# A nanobody against thioredoxin

The target is a thioredoxin from Enterobacterales, a member of a family of small proteins known for thiol–disulfide exchange.

Target sequence: MSELKKYDENNFCEIERYSGVSVVRLYADWCAPCRQSDVFFREFARQLPEDIRTGVVNVILAPTLTWKYDIASIPVTLFFRQGQLVKRAYGPKSISELSRDLMGAKDQQAYH

The binder is a nanobody of 121 residues, with three variable loops, CDR1 to CDR3, on a supporting framework.

Starting sequence: QVQLVESGGGLVQAGDSLRLSCAASGLTIPFTAEGWFRQAPGREREFVASIFGDDVATYGTDSVKGRFAISRDNAKNTMYLQMNSLKPEDTAVYYCAARYIGSPNHFQSYWGQGTQVTVSS

Co-folded model of the target and the binder:
């Protein structure tokens, strides 16, 4: 299985500069609900078109991103459109839940 | 009990500099990260800057990045925000903050009471 791209404080600007849609999951290794839902996010991401960027962030290695994006808990899936955060989906999520969240994020207008 | 105390705010003219300080006390374990937020009246609280370890800084906007610098003095257990070339839009209450990330459902955050920065044109 292809590994998802790992983002941290040094390279997260790639998400913030992308003009399309990005989907990023935040986790920690000791987080049991993160581990339990990891397979669903990986399968969800595998199914996406190449023009949707996907990746993961280990919050212990990138804690300041949790403040920048006002993150309250993990796991959380962040949906970006045109480099702007449009949705935080908290909790372990099924593939169908993630797909519904993605469709909602694609339909939202960016607020400037 | 963890306490964060800001100092260094005030009224200044556009183009001036200020240095904010945040002194921490009551720690039993090191914070995962420390940072600054600001809130102007009628607006949402806004991320300004944070520091991870001694030297990994993150800034909220390009305007802030070019003018503000976050740093830490571990010997004094104090975090600083150097604010240069201040503009009226920088007027806000500035809060220092710290975070422990120790459980999946509870990110422990600590906030100071805030210090007012007012920049007149």
């Amino acid at each position: 299985m292809s590994e998802l791209k790992k983002y941290d404080e040094n390279n997260f600007c790639e998400i913030e500069r992308y003009s399309g849609v990005s989907v990023v999951r935040l986790y920690a290794d000791w987080c049991a609900p993160c581990r339990q839902s990891d397979v669903f996010f990986r399968e969800f991401a595998r199914q996406l078109p190449e023009d949707i960027r996907t990746g993961v962030v280990n919050v212990i290695l990138a804690p300041t991103l949790t403040w920048k994006y006002d993150i309250a808990s993990i796991p959380v899936t962040l949906f970006f459109r045109q480099g702007q955060l449009v949705k935080r989906a908290y909790g372990p999520k099924s593939i169908s839940e993630l797909s519904r969240d993605l469709m909602g994020a694609k339909d939202q207008q960016a607020y400037h | 009990q963890v306490q964060l105390v800001e100092s260094g705010g005030g009224l200044v003219q556009a183009g001036d500099s200020l240095r904010l300080s945040c002194a921490a006390s009551g720690l039993t374990i090191p914070f995962t990260a420390e940072g600054w937020f600001r809130q102007a009246p009628g607006r949402e609280r806004e991320f300004v800057a944070s520091i991870f370890g001694d030297d990994v800084a993150t800034y909220g906007t390009d305007s802030v990045k070019g003018r503000f610098a976050i740093s830490r003095d571990n010997a004094k257990n104090t975090m600083y925000l150097q604010m240069n070339s201040l503009k009226p839009e920088d007027t806000a209450v500035y809060y220092c903050a710290a975070r422990y990330i120790g459980s999946p459902n509870h990110f422990q955050s600590y906030w100071g009471q805030g210090t007012q920065v007012t920049v007149s044109s």

The site on the target combines a helical stretch, including Pro63, Thr64, Thr66 and Trp67, with loops carrying Glu9, Trp30, Val59 to Leu61, and Ile71 to Ile74. Numbering runs sequentially along each chain and follows no antibody scheme.

All structures and effects on binding here are computed, and none has been tested experimentally. Each mutant is compared with the baseline, the best design so far. Mutations are always in the binder.

## CDR2 and the tip of CDR3

We begin with phenylalanine 52 to asparagine, alanine 98 to serine, glycine 102 to isoleucine and proline 104 to leucine. Phe52 rests on target Leu61, and Pro104 on target Trp30 and Ile74; the other two only graze the target. Put simply, the mutant is predicted to stick about as tightly as before, so the baseline stays. Asn52 hydrogen-bonds to target Glu9, while Leu104 loses proline's backbone hydrogen bond with target Ile74. Gains and losses may cancel.

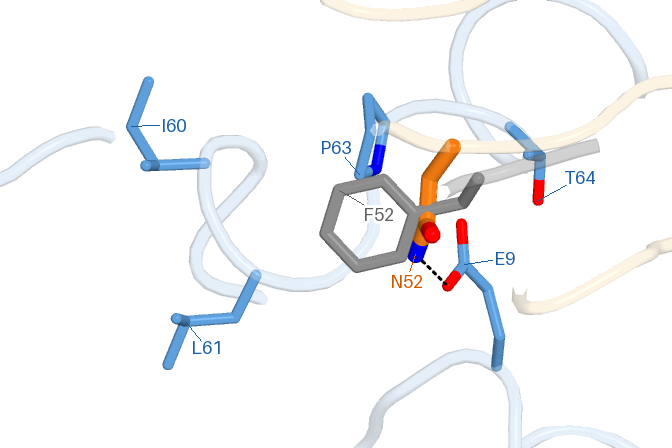
Phenylalanine 52 to asparagine near target Glu9, Leu61 and Pro63, with the old side chain gray, the new one orange and target residues blue. Each close-up shows one of several predicted models, with close polar atoms joined by dashes; some don't hold up in repeat predictions, and the text doesn't count them.

Next come isoleucine 51 to valine, at a position with no steady target contact, and serine 103 to isoleucine, at one that brushes target Trp30. If these go ahead, the baseline is expected to be roughly matched, and it is retained. Neither new side chain gains a real contact, and binder Pro104 loses its packing on Trp30. A greasier side chain probably offers little without a surface to cover.

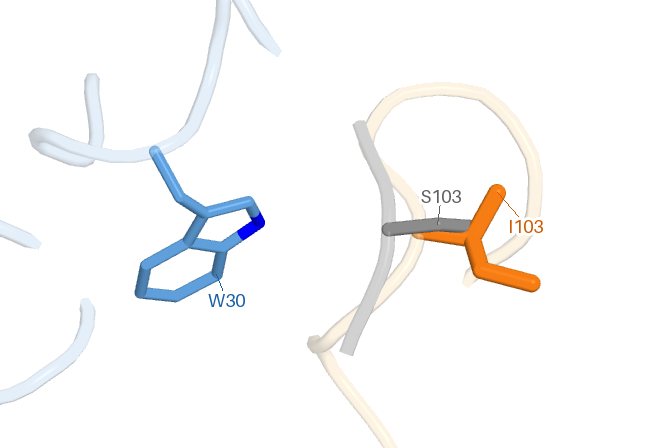
Serine 103 to isoleucine beside target Trp30.

Now phenylalanine 52 to threonine is tried alone, replacing the ring that lies on target Leu61. Under this mutation, the modelled interaction is favoured, and the mutant becomes the baseline. Thr52 packs on target Pro63 instead. A short, branched side chain may fit against this helix more easily than a bulky ring.

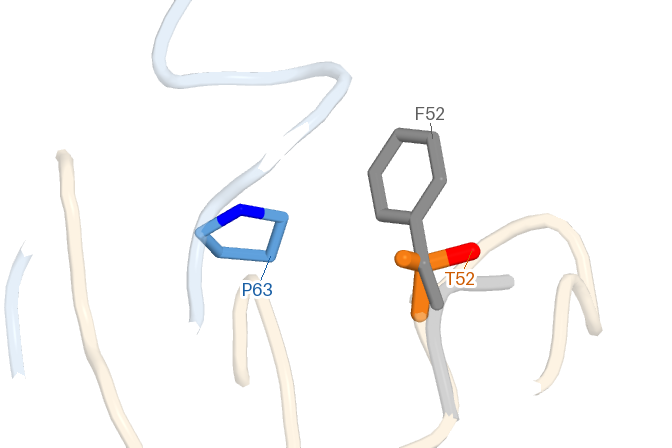
Phenylalanine 52 to threonine at target Pro63, with the old binder laid onto the new pose.

The next mutant combines serine 103 to aspartate, proline 104 to valine and phenylalanine 107 to valine. Ser103 skims target Trp30, Pro104 touches target Trp30, Cys31 and Ile74, and Phe107 covers target Thr66 and Ile71 to Ile74. The predicted verdict is an impaired binder. No reliable bound arrangement emerges, so there are no new contacts to read. Shrinking the broad ring at 107 is one plausible cause.

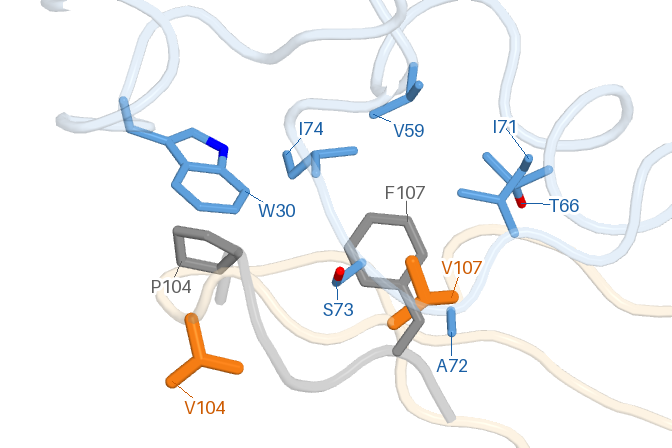
Phenylalanine 107 to valine and proline 104 to valine, with target Trp30, Thr66 and Ile71 to Ile74.

## The target's Trp30 and Ile74

Consider valine 56 to glycine, asparagine 105 to leucine and histidine 106 to arginine. Val56 has no lasting target contact, Asn105 lightly touches target Ala72 to Ile74, and His106 grazes Ala72. Once these are introduced, the computed interaction strengthens, and all three are carried forward. Leu105 packs on target Trp30, Cys31, Pro33 and Ile74 and forms a backbone hydrogen bond with Ile74. Elsewhere, binder Ser50 gains a hydrogen bond to target Thr64. Leucine suits such a nonpolar patch, although its share of the gain is not isolated.

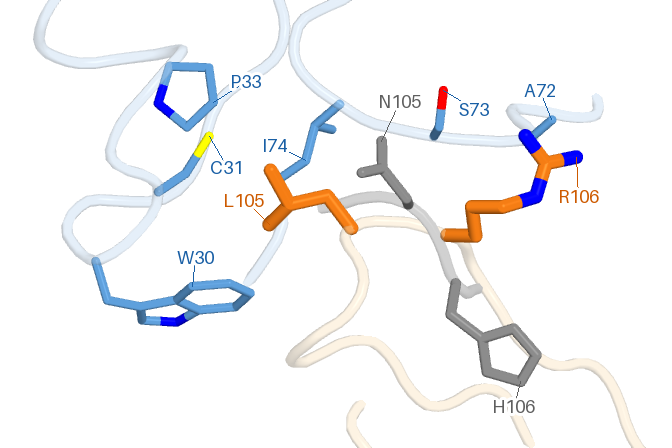
Asparagine 105 to leucine and histidine 106 to arginine, with target Trp30, Cys31, Pro33 and Ala72 to Ile74.

Threonine 32 to alanine, glycine 102 to asparagine and leucine 105 to proline follow. Thr32 lies against target Ile60, Gly102 skims target Trp30, and Leu105 holds the patch just described. In short, the mutations are predicted to make the binder stick far less tightly. The model cannot place it with confidence. Proline has no backbone NH and restricts loop shape, so it may disturb the pairing with target Ile74.

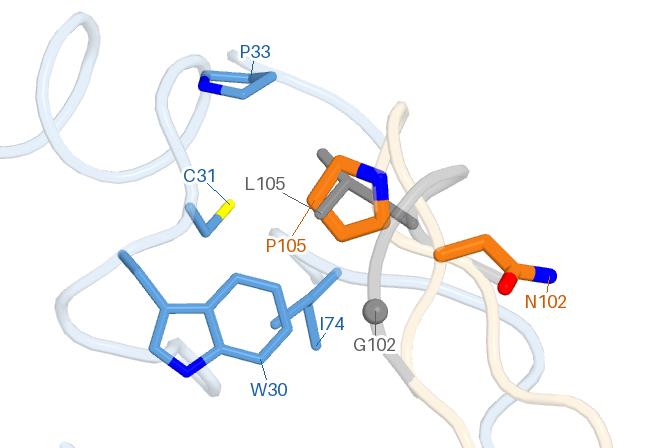
Leucine 105 to proline and glycine 102 to asparagine, with target Trp30, Cys31, Pro33 and Ile74.

## The helix at target Pro63 and Trp67

Alanine 33 to valine enlarges a CDR1 residue that sits on target Pro63 and Trp67. With this mutation alone, the baseline is expected to remain the better binder. Val33 keeps both contacts, but CDR3 shifts: Ile101 trades target Ile74 for Ile60, and Leu105 loses its backbone hydrogen bond. The extra bulk may be hard to accommodate with CDR3 as it stands.

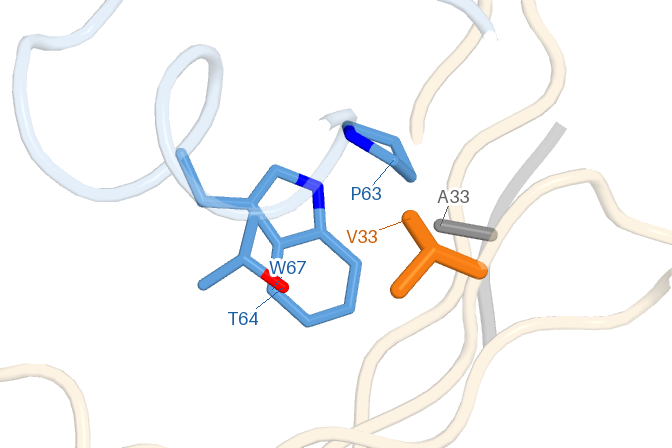
Alanine 33 to valine, with target Pro63, Thr64 and Trp67.

Now take tyrosine 59 to leucine, arginine 99 to lysine and arginine 106 to phenylalanine. Tyr59 touches target Glu9 and Thr64, and Arg106 grazes target Ala72 and Ser73. Arg99 lies on target Trp67 and hydrogen-bonds to the backbone of target Thr66 and Ile71. In this mutant, the predicted interaction is strongly disfavoured, with no trustworthy complex. Lysine keeps the charge but lacks arginine's flat group of hydrogen-bond donors, which could be part of the cost.

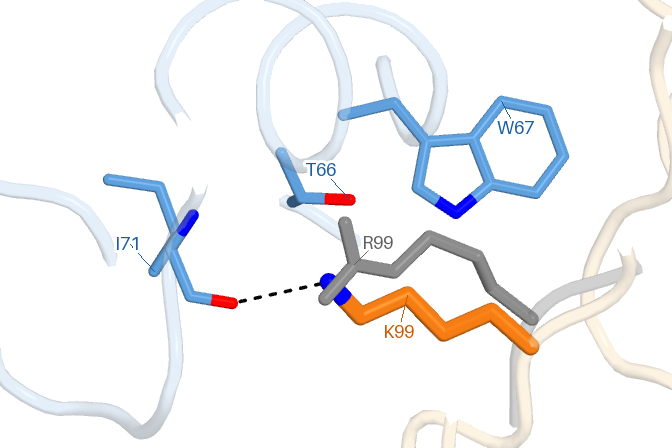
Arginine 99 to lysine, with target Thr66, Trp67 and Ile71.

Alanine 33 to valine returns, paired with isoleucine 101 to leucine. Ala33 contacts target Pro63 and Trp67, and Ile101 contacts target Trp30 and Ile74. The computed verdict is a greatly improved binder, and both mutations enter the baseline. Each position keeps its partners, the Leu105 backbone bond survives, and binder Ala97 and Phe107 gain packing on target Trp67 and Ala72, respectively.

Since Val33 alone was unfavourable, Leu101 makes the difference here. Moving the branch one carbon outward may let both regions settle together, though the contacts hardly explain so large a gain. Leu101 is never tried without Val33.

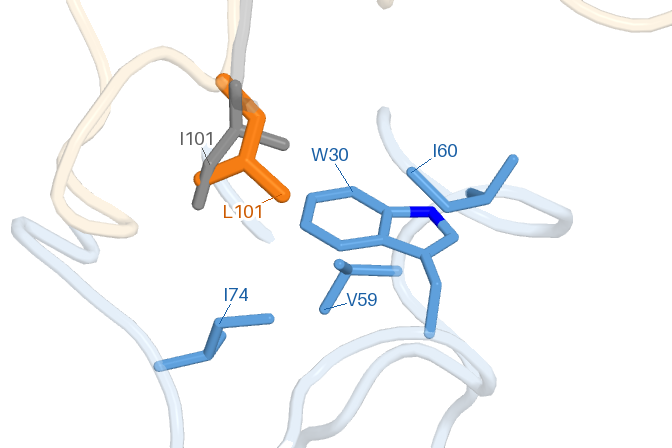
Isoleucine 101 to leucine, with target Trp30, Val59, Ile60 and Ile74.

## The loops on either side of the helix

Tyrosine 59 to leucine is next combined with phenylalanine 107 to arginine. Tyr59 rests on target Glu9. Phe107 covers target Val59, Thr66, Ile71 and Ala72 and shares a backbone hydrogen bond with Ala72. With the pair in place, the modelled interaction weakens sharply, and no convincing binding position is found. Burying a charge on this largely nonpolar surface is probably costly, but Leu59 has now appeared in two poor mutants and may also contribute.

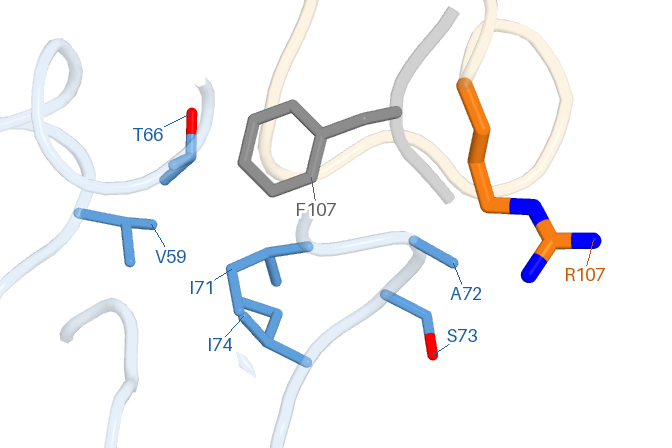
Phenylalanine 107 to arginine, laid onto the earlier design's pose, with target Val59, Thr66 and Ile71 to Ile74.

We turn to glutamate 34 to methionine, threonine 52 to serine and aspartate 54 to alanine. The old residues respectively graze target Trp67, pack on target Pro63 and pack on target Ile60. Put simply, this binder is predicted to hold on much less tightly. Met34 stays peripheral, while Ser52 and Ala54 hardly reach the target. Binder Thr32 also leaves Pro63, and Arg99 loses its bond to the target's Thr66 backbone. Trimming two neighbouring side chains probably leaves CDR2 loosely seated.

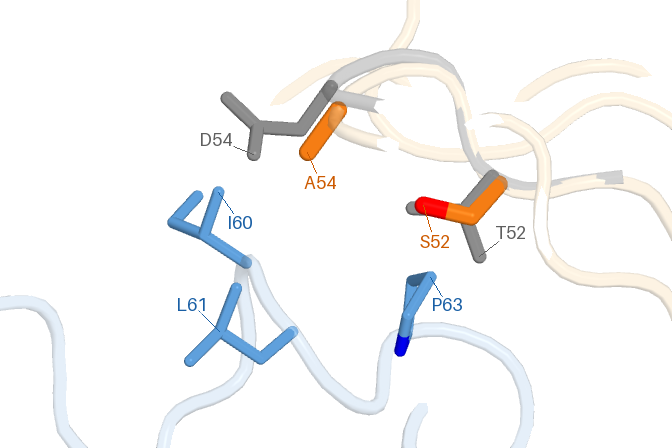
Threonine 52 to serine and aspartate 54 to alanine, with target Ile60, Leu61 and Pro63.

Another mutant carries valine 33 to tryptophan, arginine 99 to tyrosine and phenylalanine 107 to valine. The old residues together cover target Pro63, Thr66, Trp67 and the loop at Ile71. If these mutations go ahead, the baseline is expected to be the better binder by far. The complex cannot be modelled reliably. Crowding at 33, lost hydrogen bonds at 99 and a gap at 107 are all possible causes.

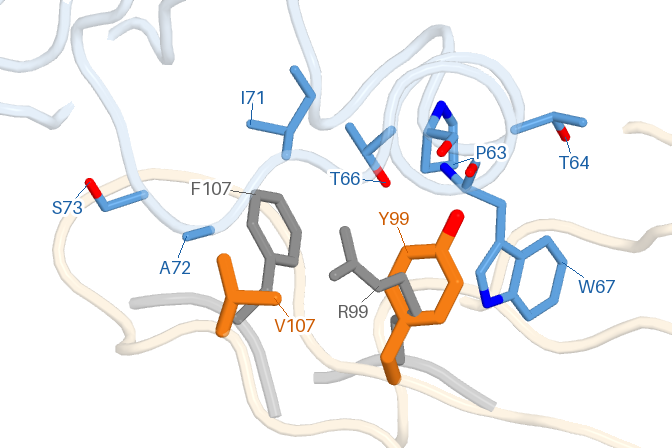
Phenylalanine 107 to valine and arginine 99 to tyrosine, laid onto the earlier design's pose, with target Thr66, Trp67 and Ile71 to Ser73.

Next are tyrosine 59 to arginine, leucine 101 to threonine, leucine 105 to asparagine and phenylalanine 107 to leucine. Tyr59 meets target Glu9, while the CDR3 trio covers target Trp30, Ile74 and their surroundings. Under these mutations, the computed interaction is heavily disfavoured. Arg59 forms a salt bridge with Glu9, but Thr101 makes only glancing contacts, Asn105 retains just Trp30, and the backbone bonds at 105 and 107 disappear. The new charge pair apparently cannot pay for the lost packing and hydrogen bonds.

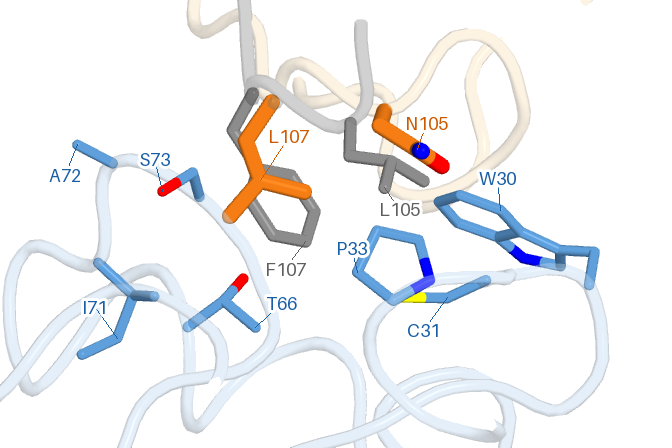
Phenylalanine 107 to leucine and leucine 105 to asparagine, with target Trp30, Pro33, Thr66 and Ile71 to Ser73.

Aspartate 54 to valine, aspartate 55 to threonine and serine 109 to aspartate come together. Only Asp54 has a steady target contact, with Ile60. The prediction is an improved binder, which becomes the baseline. Val54 packs on Ile60, Thr55 brushes target Leu61, and Asp109 brushes target Trp67. Valine is a more natural neighbour for isoleucine than a carboxylate is, which may account for some of the gain.

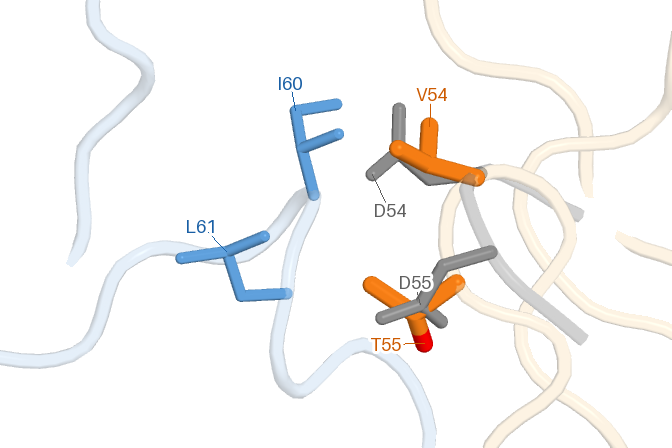
Aspartate 54 to valine and aspartate 55 to threonine, with target Ile60 and Leu61.

## CDR1 against the helix

Now come valine 33 to isoleucine, glycine 35 to serine and phenylalanine 107 to leucine. Val33 sits on target Pro63 and Trp67, Gly35 skims Trp67, and Phe107 spans target Val59, Thr66 and Ile71. Once they are introduced, the predicted interaction becomes much weaker, with no dependable placement of the binder. Added bulk near Trp67, loss of the ring, or both may be responsible.

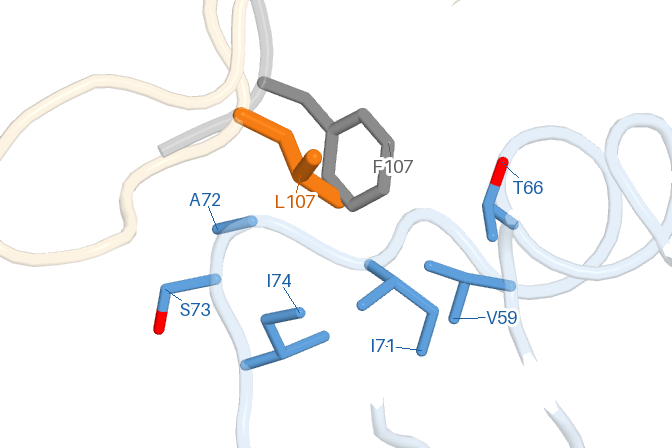
Phenylalanine 107 to leucine, with target Val59, Thr66 and Ile71 to Ile74.

Take threonine 32 to isoleucine, glutamate 34 to valine, proline 104 to serine and glutamine 108 to lysine. Thr32 packs on target Pro63 and Glu34 grazes target Trp67. Gln108 has no steady target contact, and by now neither does Pro104. In plain terms, the mutant is expected to stick more tightly, and it becomes the baseline. The four positions keep their contact patterns, while binder Phe107 extends over target Ala72, Ser73 and Ile74. A less polar CDR1 may suit the helix, but no single mutation can be credited.

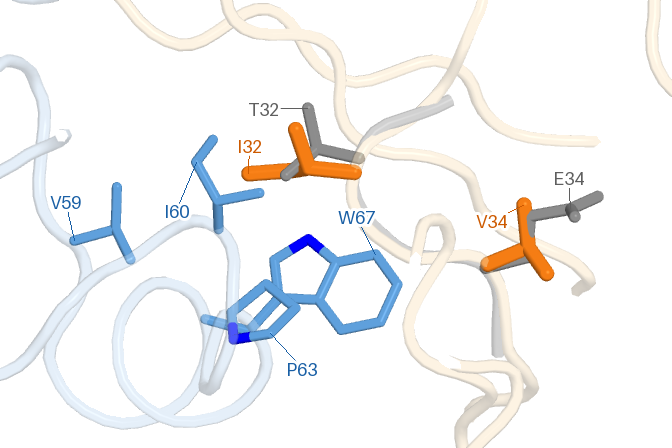
Threonine 32 to isoleucine and glutamate 34 to valine, with target Ile60, Pro63 and Trp67.

Valine 33 to serine, valine 34 to methionine and valine 54 to alanine follow. Val33 contacts target Pro63 and Trp67, Val34 skims Trp67, and Val54 lies on target Ile60. If all three are made, the baseline is predicted to stay ahead. Ser33 keeps its partners and Met34 remains marginal, but Ala54 scarcely reaches Ile60. Reduced nonpolar coverage at 33 and 54 is a reasonable explanation.

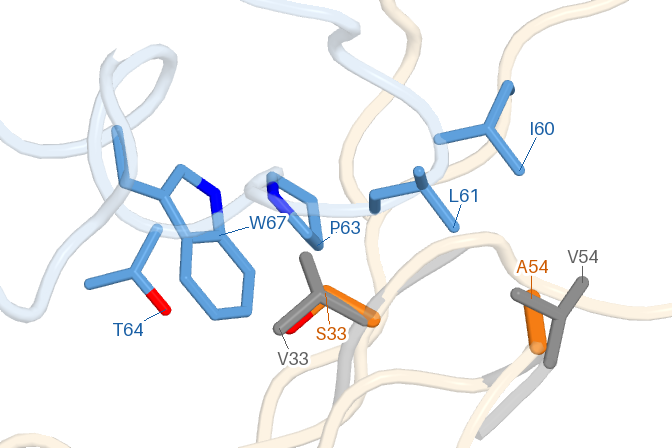
Valine 33 to serine and valine 54 to alanine, with target Ile60, Pro63 and Trp67.

Valine 33 to tyrosine, made alone, again alters the residue on target Pro63 and Trp67. Under this mutation, the modelled interaction is strongly disfavoured. Tyr33 touches Pro63 and target Thr64 but loses Trp67, as does binder Phe47 in the framework. The ring is probably too large for this space.

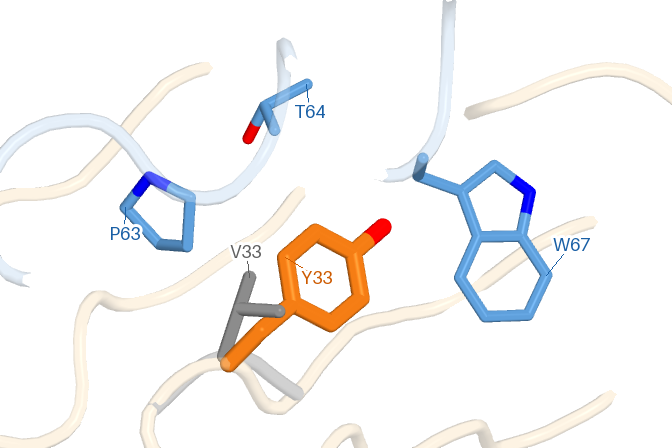
Valine 33 to tyrosine, with target Pro63, Thr64 and Trp67.

## What this target wants

The best design overall is the baseline reached with Ile32, Val34, Ser104 and Lys108. It is predicted to bind far better than the starting nanobody, with a confidently modelled interface.

Final sequence: QVQLVESGGGLVQAGDSLRLSCAASGLTIPFIVVGWFRQAPGREREFVASITGVTGATYGTDSVKGRFAISRDNAKNTMYLQMNSLKPEDTAVYYCAARYLGSSLRFKDYWGQGTQVTVSS

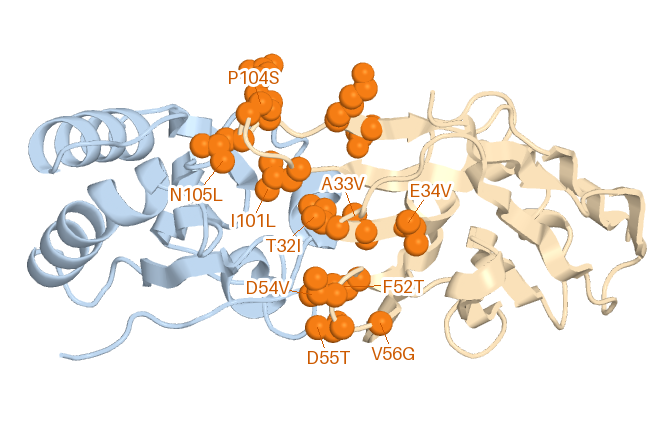
The final complex, with the target pale blue, the binder pale orange and side chains that differ from the start as orange spheres.

Along the target's Ile60 and its Pro63 to Trp67 helix, the predictions favour compact, branched binder residues: Ile32, Val33, Thr52 and Val54. Val33 is favoured only in company with Leu101. Framework Phe37 and Phe47 also cover target Trp67, while binder Ser50 and Asp109 hydrogen-bond to target Thr64 and Trp67, respectively.

In CDR3, the predictions favour leucines at 101 and 105 against target Trp30 and Ile74, an aromatic ring at 107 across target Thr66 and Ile71 to Ile74, and arginine at 99 to bond with the target's Thr66 and Ile71 backbone. Main-chain hydrogen bonds from binder 105 and 107 accompany this packing. Every mutant replacing Arg99, Phe107 or the binder's Tyr59, which rests on target Glu9, fares worse, although each carries other mutations too.

The predictions argue against large rings at binder position 33, very short side chains at 52 and 54, proline at 105, and polar residues in place of the two leucines. Most of this advice rests on combined mutations, so it is firmest for threonine over phenylalanine at 52, leucine over isoleucine at 101 alongside Val33, and avoiding tyrosine at 33.